Interviewer: What surface of the target, TusB from Candidatus Erwinia haradaeae, does this antibody Fv cover? Here are the sequences, numbered sequentially along each chain.

Target: MLHTISRSPFYCDFPAILRLMSAGDDVLLLEDGVLSAIQGAETLKGLLNIMISLYILKEDLIARGLLIYISPQAQVISYDGFIELKIQHAQQISW

Starting antibody: VH: EVQLQQSGAELVKPGASVKLSCTASGFKYDDPQLHWVKQRPEKGLEWIGRIEIYFGLAKYDPKFQDKATITADTSSNTAYLQLSSLTSEDTAVYYCAGFYKSGLGYWGQGTTLTVSS VL: DIQMTQSPASLSASVGETVTITCRASGNINYGLAWYQQKQGKSPQLLVYNTANLADGVPSRFSGSGSGTQYSLKINSLQPEDFGSYYCQHNYEDPWTFGGGTKLEIK

Here is the predicted structure of the unmutated complex.
Amino acid sequence: MLHTISRSPFYCDFPAILRLMSAGDDVLLLEDGVLSAIQGAETLKGLLNIMISLYILKEDLIARGLLIYISPQAQVISYDGFIELKIQHAQQISW
Amino acid sequence: EVQLQQSGAELVKPGASVKLSCTASGFKYDDPQLHWVKQRPEKGLEWIGRIEIYFGLAKYDPKFQDKATITADTSSNTAYLQLSSLTSEDTAVYYCAGFYKSGLGYWGQGTTLTVSS
Amino acid sequence: DIQMTQSPASLSASVGETVTITCRASGNINYGLAWYQQKQGKSPQLLVYNTANLADGVPSRFSGSGSGTQYSLKINSLQPEDFGSYYCQHNYEDPWTFGGGTKLEIK
């Protein structure tokens, strides 16, 4: 299953979102959702505790000046990579 | 299909430097995070470091910080490992590996480096 | 730095047996552990990521488990093709260190 998160963790019920994820799911961070993967953040620890694979849209990192602050456990993808990731998943949830 | 193609075997003298390469192709997500791993004869795997090709950010195991320099060329999708002041302890197979699904999911064929007087 | 202590260093077992390889981390690695298999003369291959998730194409007789500082790889019903070396690696923080390896020999 693919989960996409576009909202800042400061403006949504992030723990509730995590409870709907399962080990082996893919999680894609977009827009302000990229703030969830800052190295050392509690939101990142929450995601990694679920044993998911984490992806981040490169364009949204660049737009926010966050490139050097993002955890190396996340795979940074371009917009073309984002399209490929969405094509690979029959079941998707947007948050 | 994702492929990591490494440069050919090297035979070099002590005190010299060498530059090994790893070219990535077929990555669907198009932003490779490439890692370098050393394996001495009949020894285990040692993590040297990594680079994000498009960002140019390299990180090293501290024990390799004075030995290794990791760089990238975004136009050719290639990462490089430069090893300096070579000694017999640098004789090893050097692997490049690509980060995928929270692990090193893709591996190159390895490059054998022999340091001999 | 987090060090990985892998045991045993070598292991002999018969086809059909169940074996377990363990890795202990010097600090909490929060499920950030992978297992690799390396056959003689070949590159390593990813078996398990995030403690328990099987990589694509890995048979279900392989399973990973653990939490905190203690992790294990279990191989049920050992097959002849399982012969080789096994390594754990954490990715919780830099450096992403490997365990010392386990050489699995089939009797």

Designer: It covers strand residues, neighboring loops and parts of helices. The heavy chain lies along target Q75 to S78, the light chain meets target N49 to I52, and both reach the loop at target P72 and Q73. All structures and binding changes here are computational predictions, not measurements.

Interviewer: What happens with heavy D31N/S102G and light Y31N?

Designer: Heavy D31 rests on target V76, heavy S102 grazes target I52 and S53, and light Y31 covers target N49 and M51. Predicted affinity is essentially unchanged, so the start remains the parent sequence. Light N31 hydrogen-bonds to target N49 and keeps M51, while both heavy positions have little contact. Gains and losses may cancel.

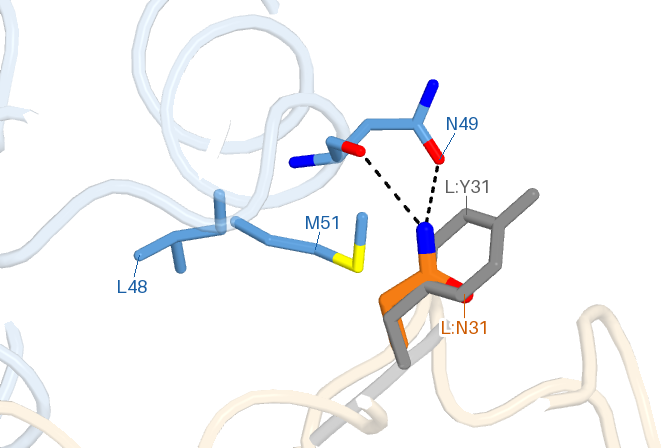
Light Y31N beside target L48, N49 and M51, with the old side chain gray, the new one orange and the target blue. Each close-up shows one of several predicted models, with close polar atoms joined by dashes; the text counts only contacts that most of the models share.

Interviewer: And heavy Y29R/K101R/S102A?

Designer: Y29, in CDR-H1, lies against target Q75, I77 and G81; K101 and S102, in CDR-H3, skim the area around target S53. The candidate is predicted to weaken binding. R29 retains only target G81, and hydrogen bonds to target P72 and Q73 disappear elsewhere. A flexible, charged chain probably replaces the flat ring poorly.

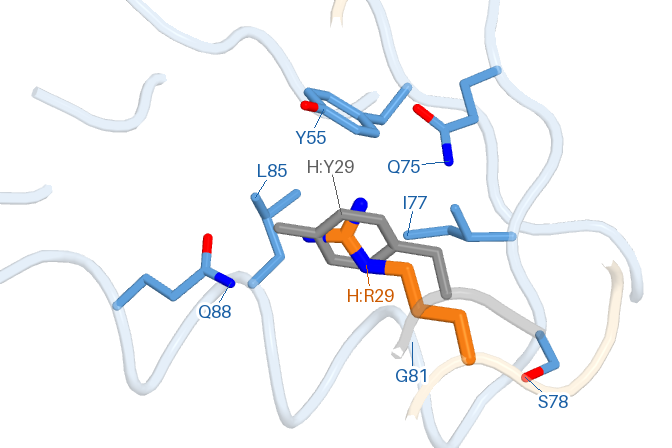
Heavy Y29R with target Y55, Q75, I77 and G81.

Interviewer: What about heavy D31N with light N30Y/A52I?

Designer: Heavy D31 touches target V76, light N30 hydrogen-bonds to target N49, and light A52 has no stable contact. Predicted affinity is much higher, and this becomes the parent sequence. Heavy N31 bonds to the target V76 backbone, light Y30 leans on target K45 and L48, and light I52 reaches target A23 and M51. Larger side chains plausibly bury more nonpolar surface, though no mutation is isolated.

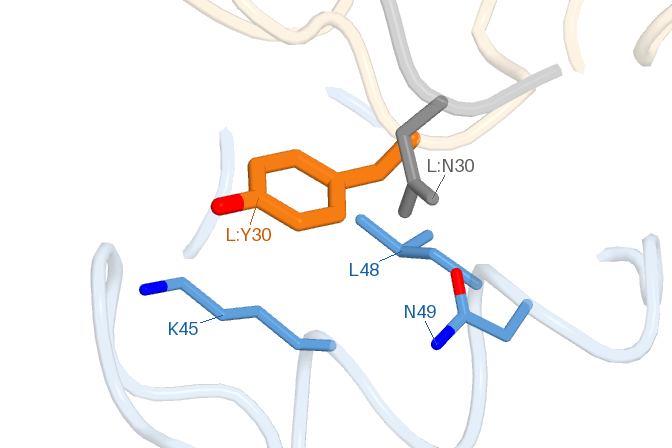
Light N30Y with target K45, L48 and N49.

Interviewer: How does heavy Y29F/Y100F with light G32A fare?

Designer: Heavy Y29 now contacts target Y55, G81, E84 and L85 and hydrogen-bonds to Q88. Heavy Y100 brushes target Q75, and light G32 target Q73. Predicted affinity holds level, and the parent sequence stays. Heavy F29 settles against target Y55, Q75, I77 and G81, suggesting that the ring matters more than its hydroxyl.

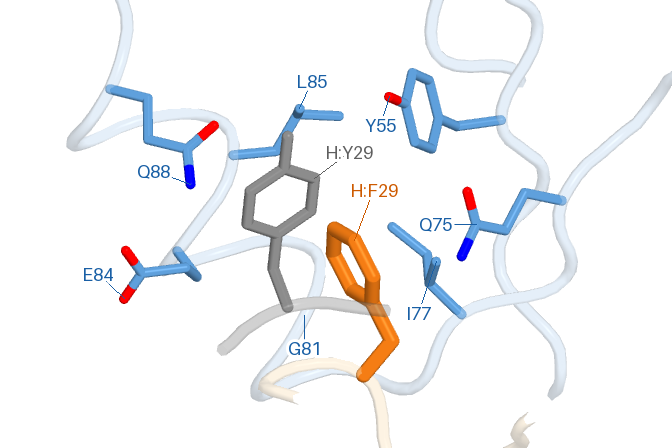
Heavy Y29F with target Y55, Q75, I77, G81 and Q88.

Interviewer: And heavy I53V with light Y31N?

Designer: Heavy I53 makes no lasting target contact, while light Y31 sits over target N49 and M51. No real change in binding is predicted, so neither is kept. Heavy V53 is equally uninvolved. Light N31 keeps target M51 and bonds to the N49 backbone, apparently an even trade for the ring.

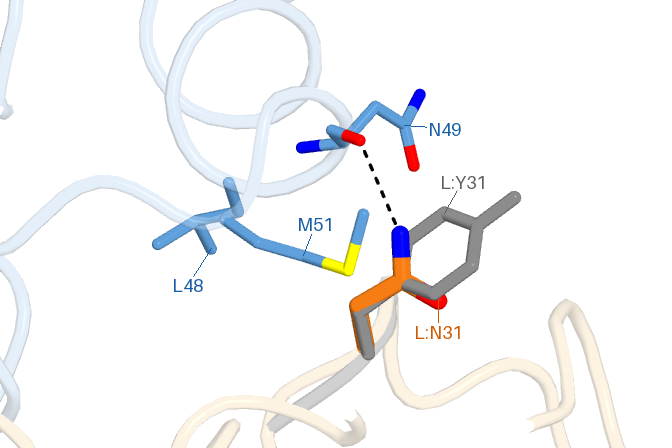
Light Y31N with target L48, N49 and M51.

Interviewer: What comes of heavy E52R with light Y31N/N91S?

Designer: Heavy E52 hardly reaches target A74 and V76, light Y31 is as before, and light N91 rests against target Q73. These mutations are predicted to strengthen binding and enter the parent sequence. Heavy R52 hydrogen-bonds to the backbone of target S71 and A74; arginine can donate to carbonyl oxygens, as glutamate cannot. Light S91 bonds to target Q73, and light N31 to the target N49 backbone. Since Y31N appears in neutral candidates, the other mutations probably contribute more.

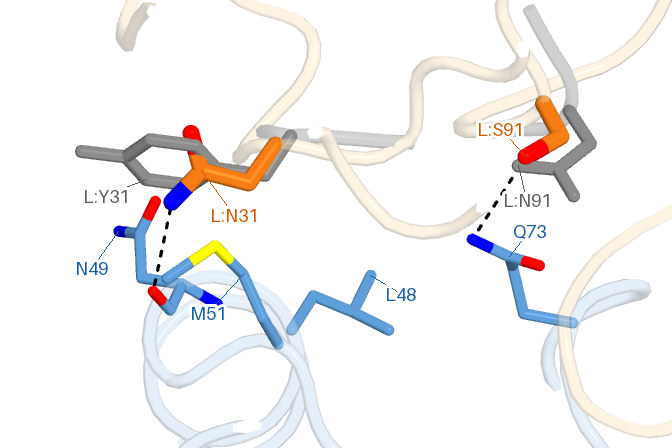
Light Y31N/N91S with target L48, N49, M51 and Q73.

Interviewer: Take heavy R50S with light Y30N/D94I.

Designer: Heavy R50 presses on target P72, which light D94 only grazes, and light Y30 lies along target K45 and N49. Predicted affinity is lower. Heavy S50 loses contact and light I94 adds little. Light N30 bonds to the target K45 backbone, but light Y92 lets go of target Q39 and L48. Shortening heavy R50 and light Y30 likely leaves the surface less covered.

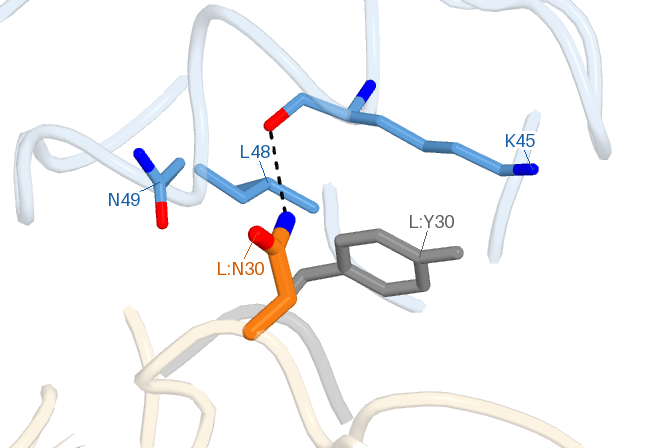
Light Y30N with target K45, L48 and N49.

Interviewer: What do heavy A58T/S102G do?

Designer: A58 has no regular target contact, and S102 now hydrogen-bonds to target S53. The pair is predicted to strengthen binding, so both join the parent sequence. T58 still makes no contact, G102 just skims target S53 and Q73, and light T51 gains target M51. The contacts don't really explain this; glycine may let CDR-H3 settle differently.

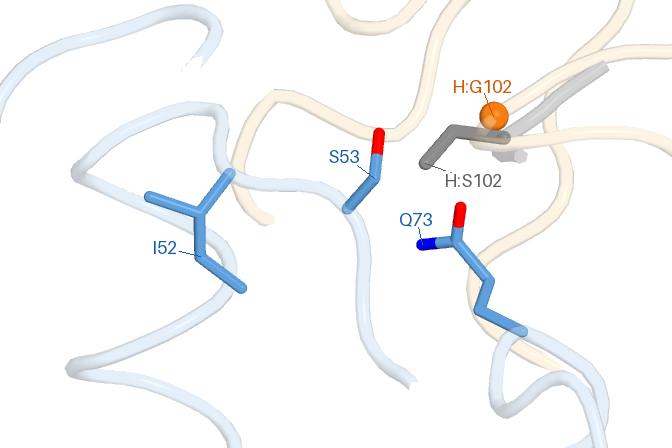
Heavy S102G with target I52, S53 and Q73.

Interviewer: And heavy R52H/F55Y/K101L?

Designer: R52 holds the target S71 and A74 backbone, and F55 sits among target K58, L67 and V76. K101 touches target S53 and bonds through its backbone to Q75. Predicted affinity drops sharply. H52 loses contact, heavy Y55 retains only target K58, and L101 shifts to target Y55. Histidine is probably too short to replace arginine's bonds, though all three positions lose something.

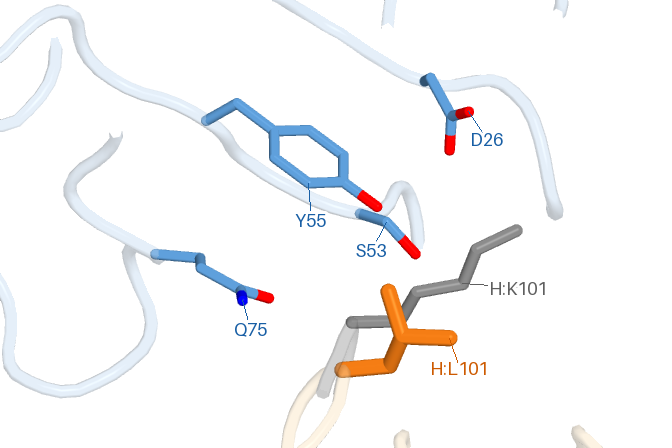
Heavy K101L with target D26, S53, Y55 and Q75.

Interviewer: How about heavy Y29R/F55N with light Y30N?

Designer: Heavy Y29 covers target Y55, Q75, I77 and G81; heavy F55, target K58, L67 and V76; light Y30, target K45 and N49. This is predicted to weaken binding greatly. Heavy R29 moves to target S78 and D80, heavy N55 scarcely makes contact, and heavy R52 loses its hydrogen bonds. Light N30 bonds to the target K45 backbone, but such polar contacts seemingly cannot replace the rings.

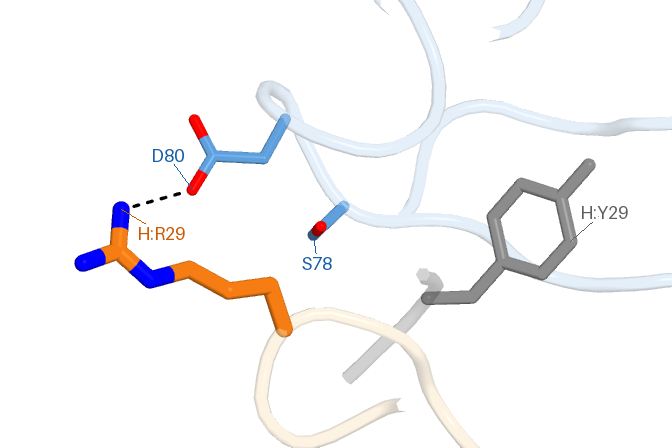
Heavy Y29R with target S78 and D80, the old binder laid onto the new pose.

Interviewer: What about light N31Q/E93D?

Designer: N31 touches target N49 and M51 and bonds to the N49 backbone; E93 brushes target Q39 and P72. Predicted affinity is about the same, and the parent sequence stands. Q31 keeps both neighbors without the hydrogen bond, suggesting that bond is dispensable. D93 remains peripheral.

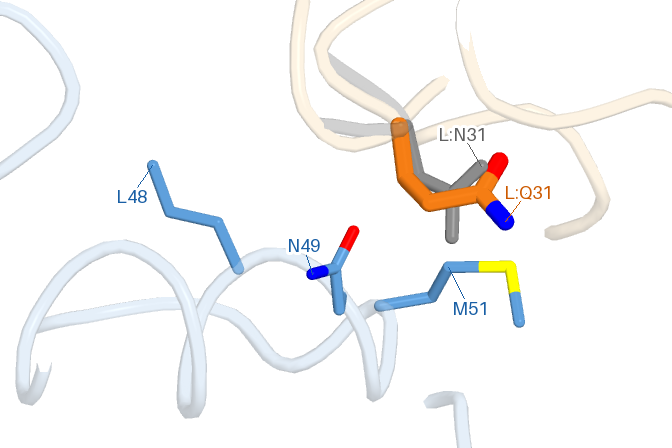
Light N31Q with target L48, N49 and M51.

Interviewer: And heavy F99M with light N50D/T51H?

Designer: Heavy F99 lies on target Q73 and Q75. Light N50 and T51 meet target M51, with N50 also bonding to the target I52 backbone. The predicted result is weaker binding. All three replacements keep their packing partners, but light D50 loses the hydrogen bond. Aspartate lacks asparagine's donor group and puts charge beside a methionine, which may explain part of the loss.

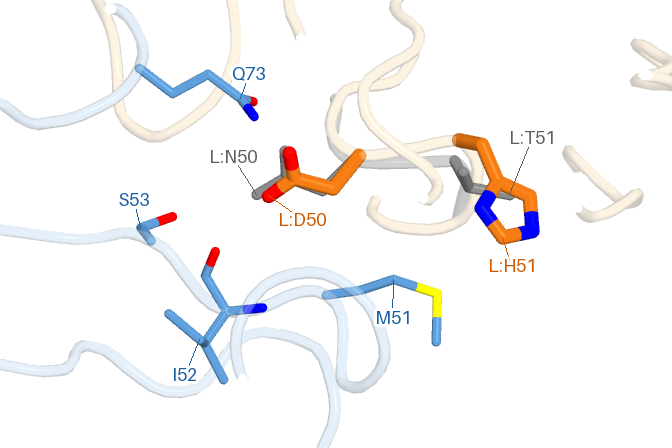
Light N50D/T51H with target M51, I52, S53 and Q73.

Interviewer: Where does heavy F55Y/L57I with light D94L land?

Designer: Heavy F55 and L57, in CDR-H2, together cover target K58, L67, I68 and V76, while light D94 grazes target P72. Predicted binding hardly moves, and nothing is carried forward. Heavy Y55 and I57 keep all those neighbors except V76. Light L94 gains target P72 as heavy R50 loses it. The patch appears to tolerate similar hydrophobic shapes.

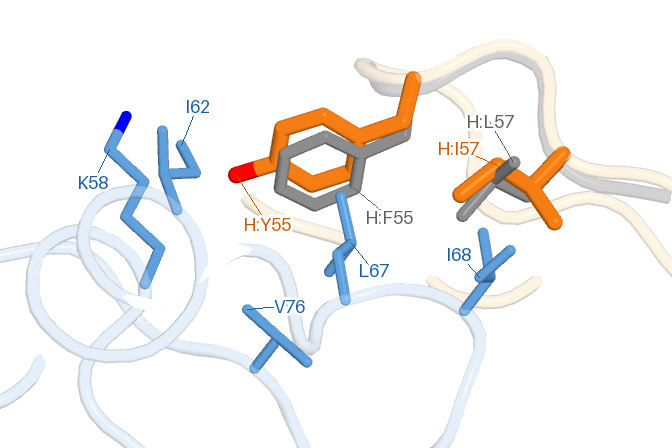
Heavy F55Y/L57I with target K58, L67, I68 and V76.

Interviewer: What happens with heavy D30S/R52Y/Y100Q?

Designer: D30 hydrogen-bonds to target S78, R52 to the target S71 and A74 backbone, and Y100 skims target Y55 and Q75. Predicted affinity is lower. All three replacements make only glancing contact. The missing hydrogen bonds are the likely cost, as tyrosine's bulk cannot reproduce arginine's spread of donors.

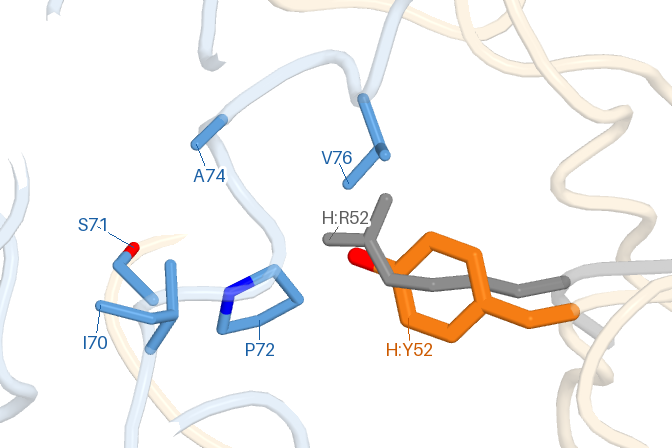
Heavy R52Y with target S71, P72, A74 and V76.

Interviewer: And heavy R50K/G102A?

Designer: R50 rests on target P72, and G102 lies loosely by target S53 and Q73. The candidate is predicted to weaken binding. K50 only grazes P72, A102 gains nothing, and heavy Q33 and R52 lose their bonds to target P72 and S71. Arginine's flat end may matter beyond its charge, or alanine may constrain the loop.

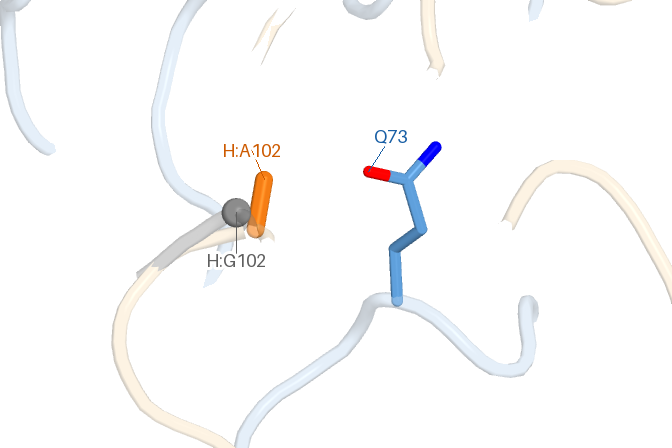
Heavy G102A with target Q73.

Interviewer: What of heavy Y29W/R50N/L57E?

Designer: Y29 occupies the patch around target I77, R50 meets target P72, and L57 touches target L67 and I68. Predicted affinity falls. W29 merely brushes target G81, N50 loses contact, and E57 largely leaves its partners. Tryptophan may be too bulky here, and glutamate is a poor match for leucine and isoleucine.

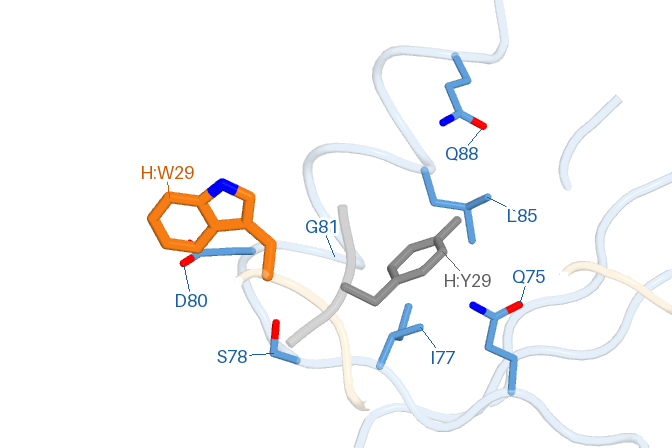
Heavy Y29W with target Q75, I77, S78 and G81.

Interviewer: How do heavy Y29E/G102R and light Y30W fare?

Designer: Heavy Y29 spans target Y55, Q75, I77 and G81, heavy G102 skims target S53 and Q73, and light Y30 meets target K45 and N49. Predicted affinity is far lower. Heavy E29 makes only a hydrogen bond to target Q75, heavy R102 reaches target L48 and Q73, and light W30 keeps just target N49. Lost ring packing and crowding by arginine could both contribute.

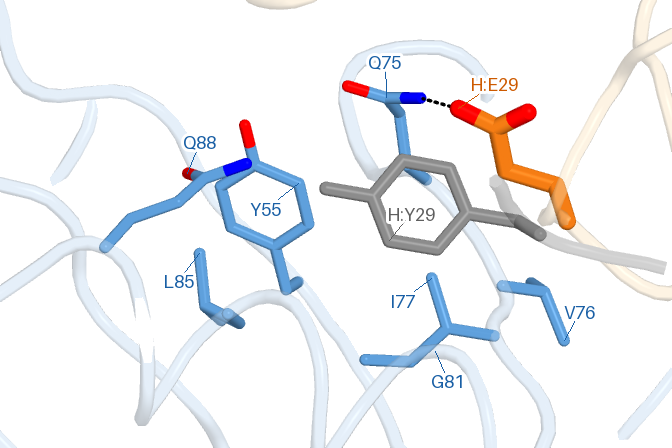
Heavy Y29E with target Y55, Q75, I77 and G81.

Interviewer: And heavy R50G/R52Q with light S91G?

Designer: The heavy arginines hold target S71, P72 and A74, while light S91 hydrogen-bonds to target Q73. These mutations are predicted to weaken binding. Heavy G50 makes no contact, heavy Q52 only brushes target V76, and light G91 loses its bond. The shorter residues probably loosen the grip on this loop.

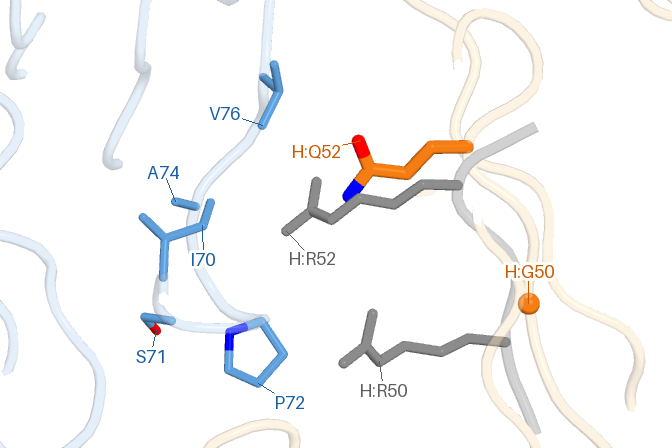
Heavy R50G/R52Q with target S71, P72, A74 and V76.

Interviewer: Which design comes out best overall?

Designer: The one carrying heavy D31N/E52R/A58T/S102G and light N30Y/Y31N/A52I/N91S. Its predicted affinity is much higher than the start's, and its interface is modelled with confidence.

Final antibody: VH: EVQLQQSGAELVKPGASVKLSCTASGFKYDNPQLHWVKQRPEKGLEWIGRIRIYFGLTKYDPKFQDKATITADTSSNTAYLQLSSLTSEDTAVYYCAGFYKGGLGYWGQGTTLTVSS VL: DIQMTQSPASLSASVGETVTITCRASGNIYNGLAWYQQKQGKSPQLLVYNTINLADGVPSRFSGSGSGTQYSLKINSLQPEDFGSYYCQHSYEDPWTFGGGTKLEIK

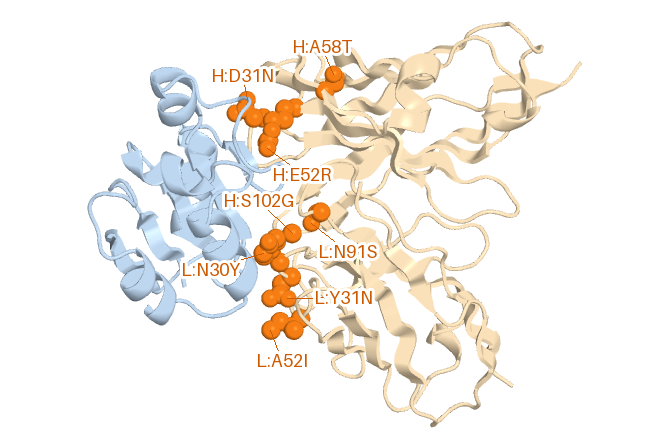
The final complex, with the target pale blue, the binder pale orange and side chains differing from the start as orange spheres.

Interviewer: So what does this target want from a binder?

Designer: The predictions favor gripping the target S71 to A74 loop, with heavy R52 bonding to its backbone, heavy R50 against P72 and a small polar residue, light S91, at Q73. They favor tyrosine or phenylalanine at heavy 29 over target I77 and G81, and an aromatic and an aliphatic residue at heavy 55 and 57 near target L67. Across the site, they favor light Y30 on the target K45 helix, light I52 against target M51, and light N50 bonding to the target I52 backbone. Heavy 102 does best as glycine, while light 31 accepts tyrosine or either amide.

Avoid charge or tryptophan at heavy 29, polar replacements at heavy 55 and 57, and replacing heavy R50 or R52. Because the mutations come in groups, each of these preferences remains an inference.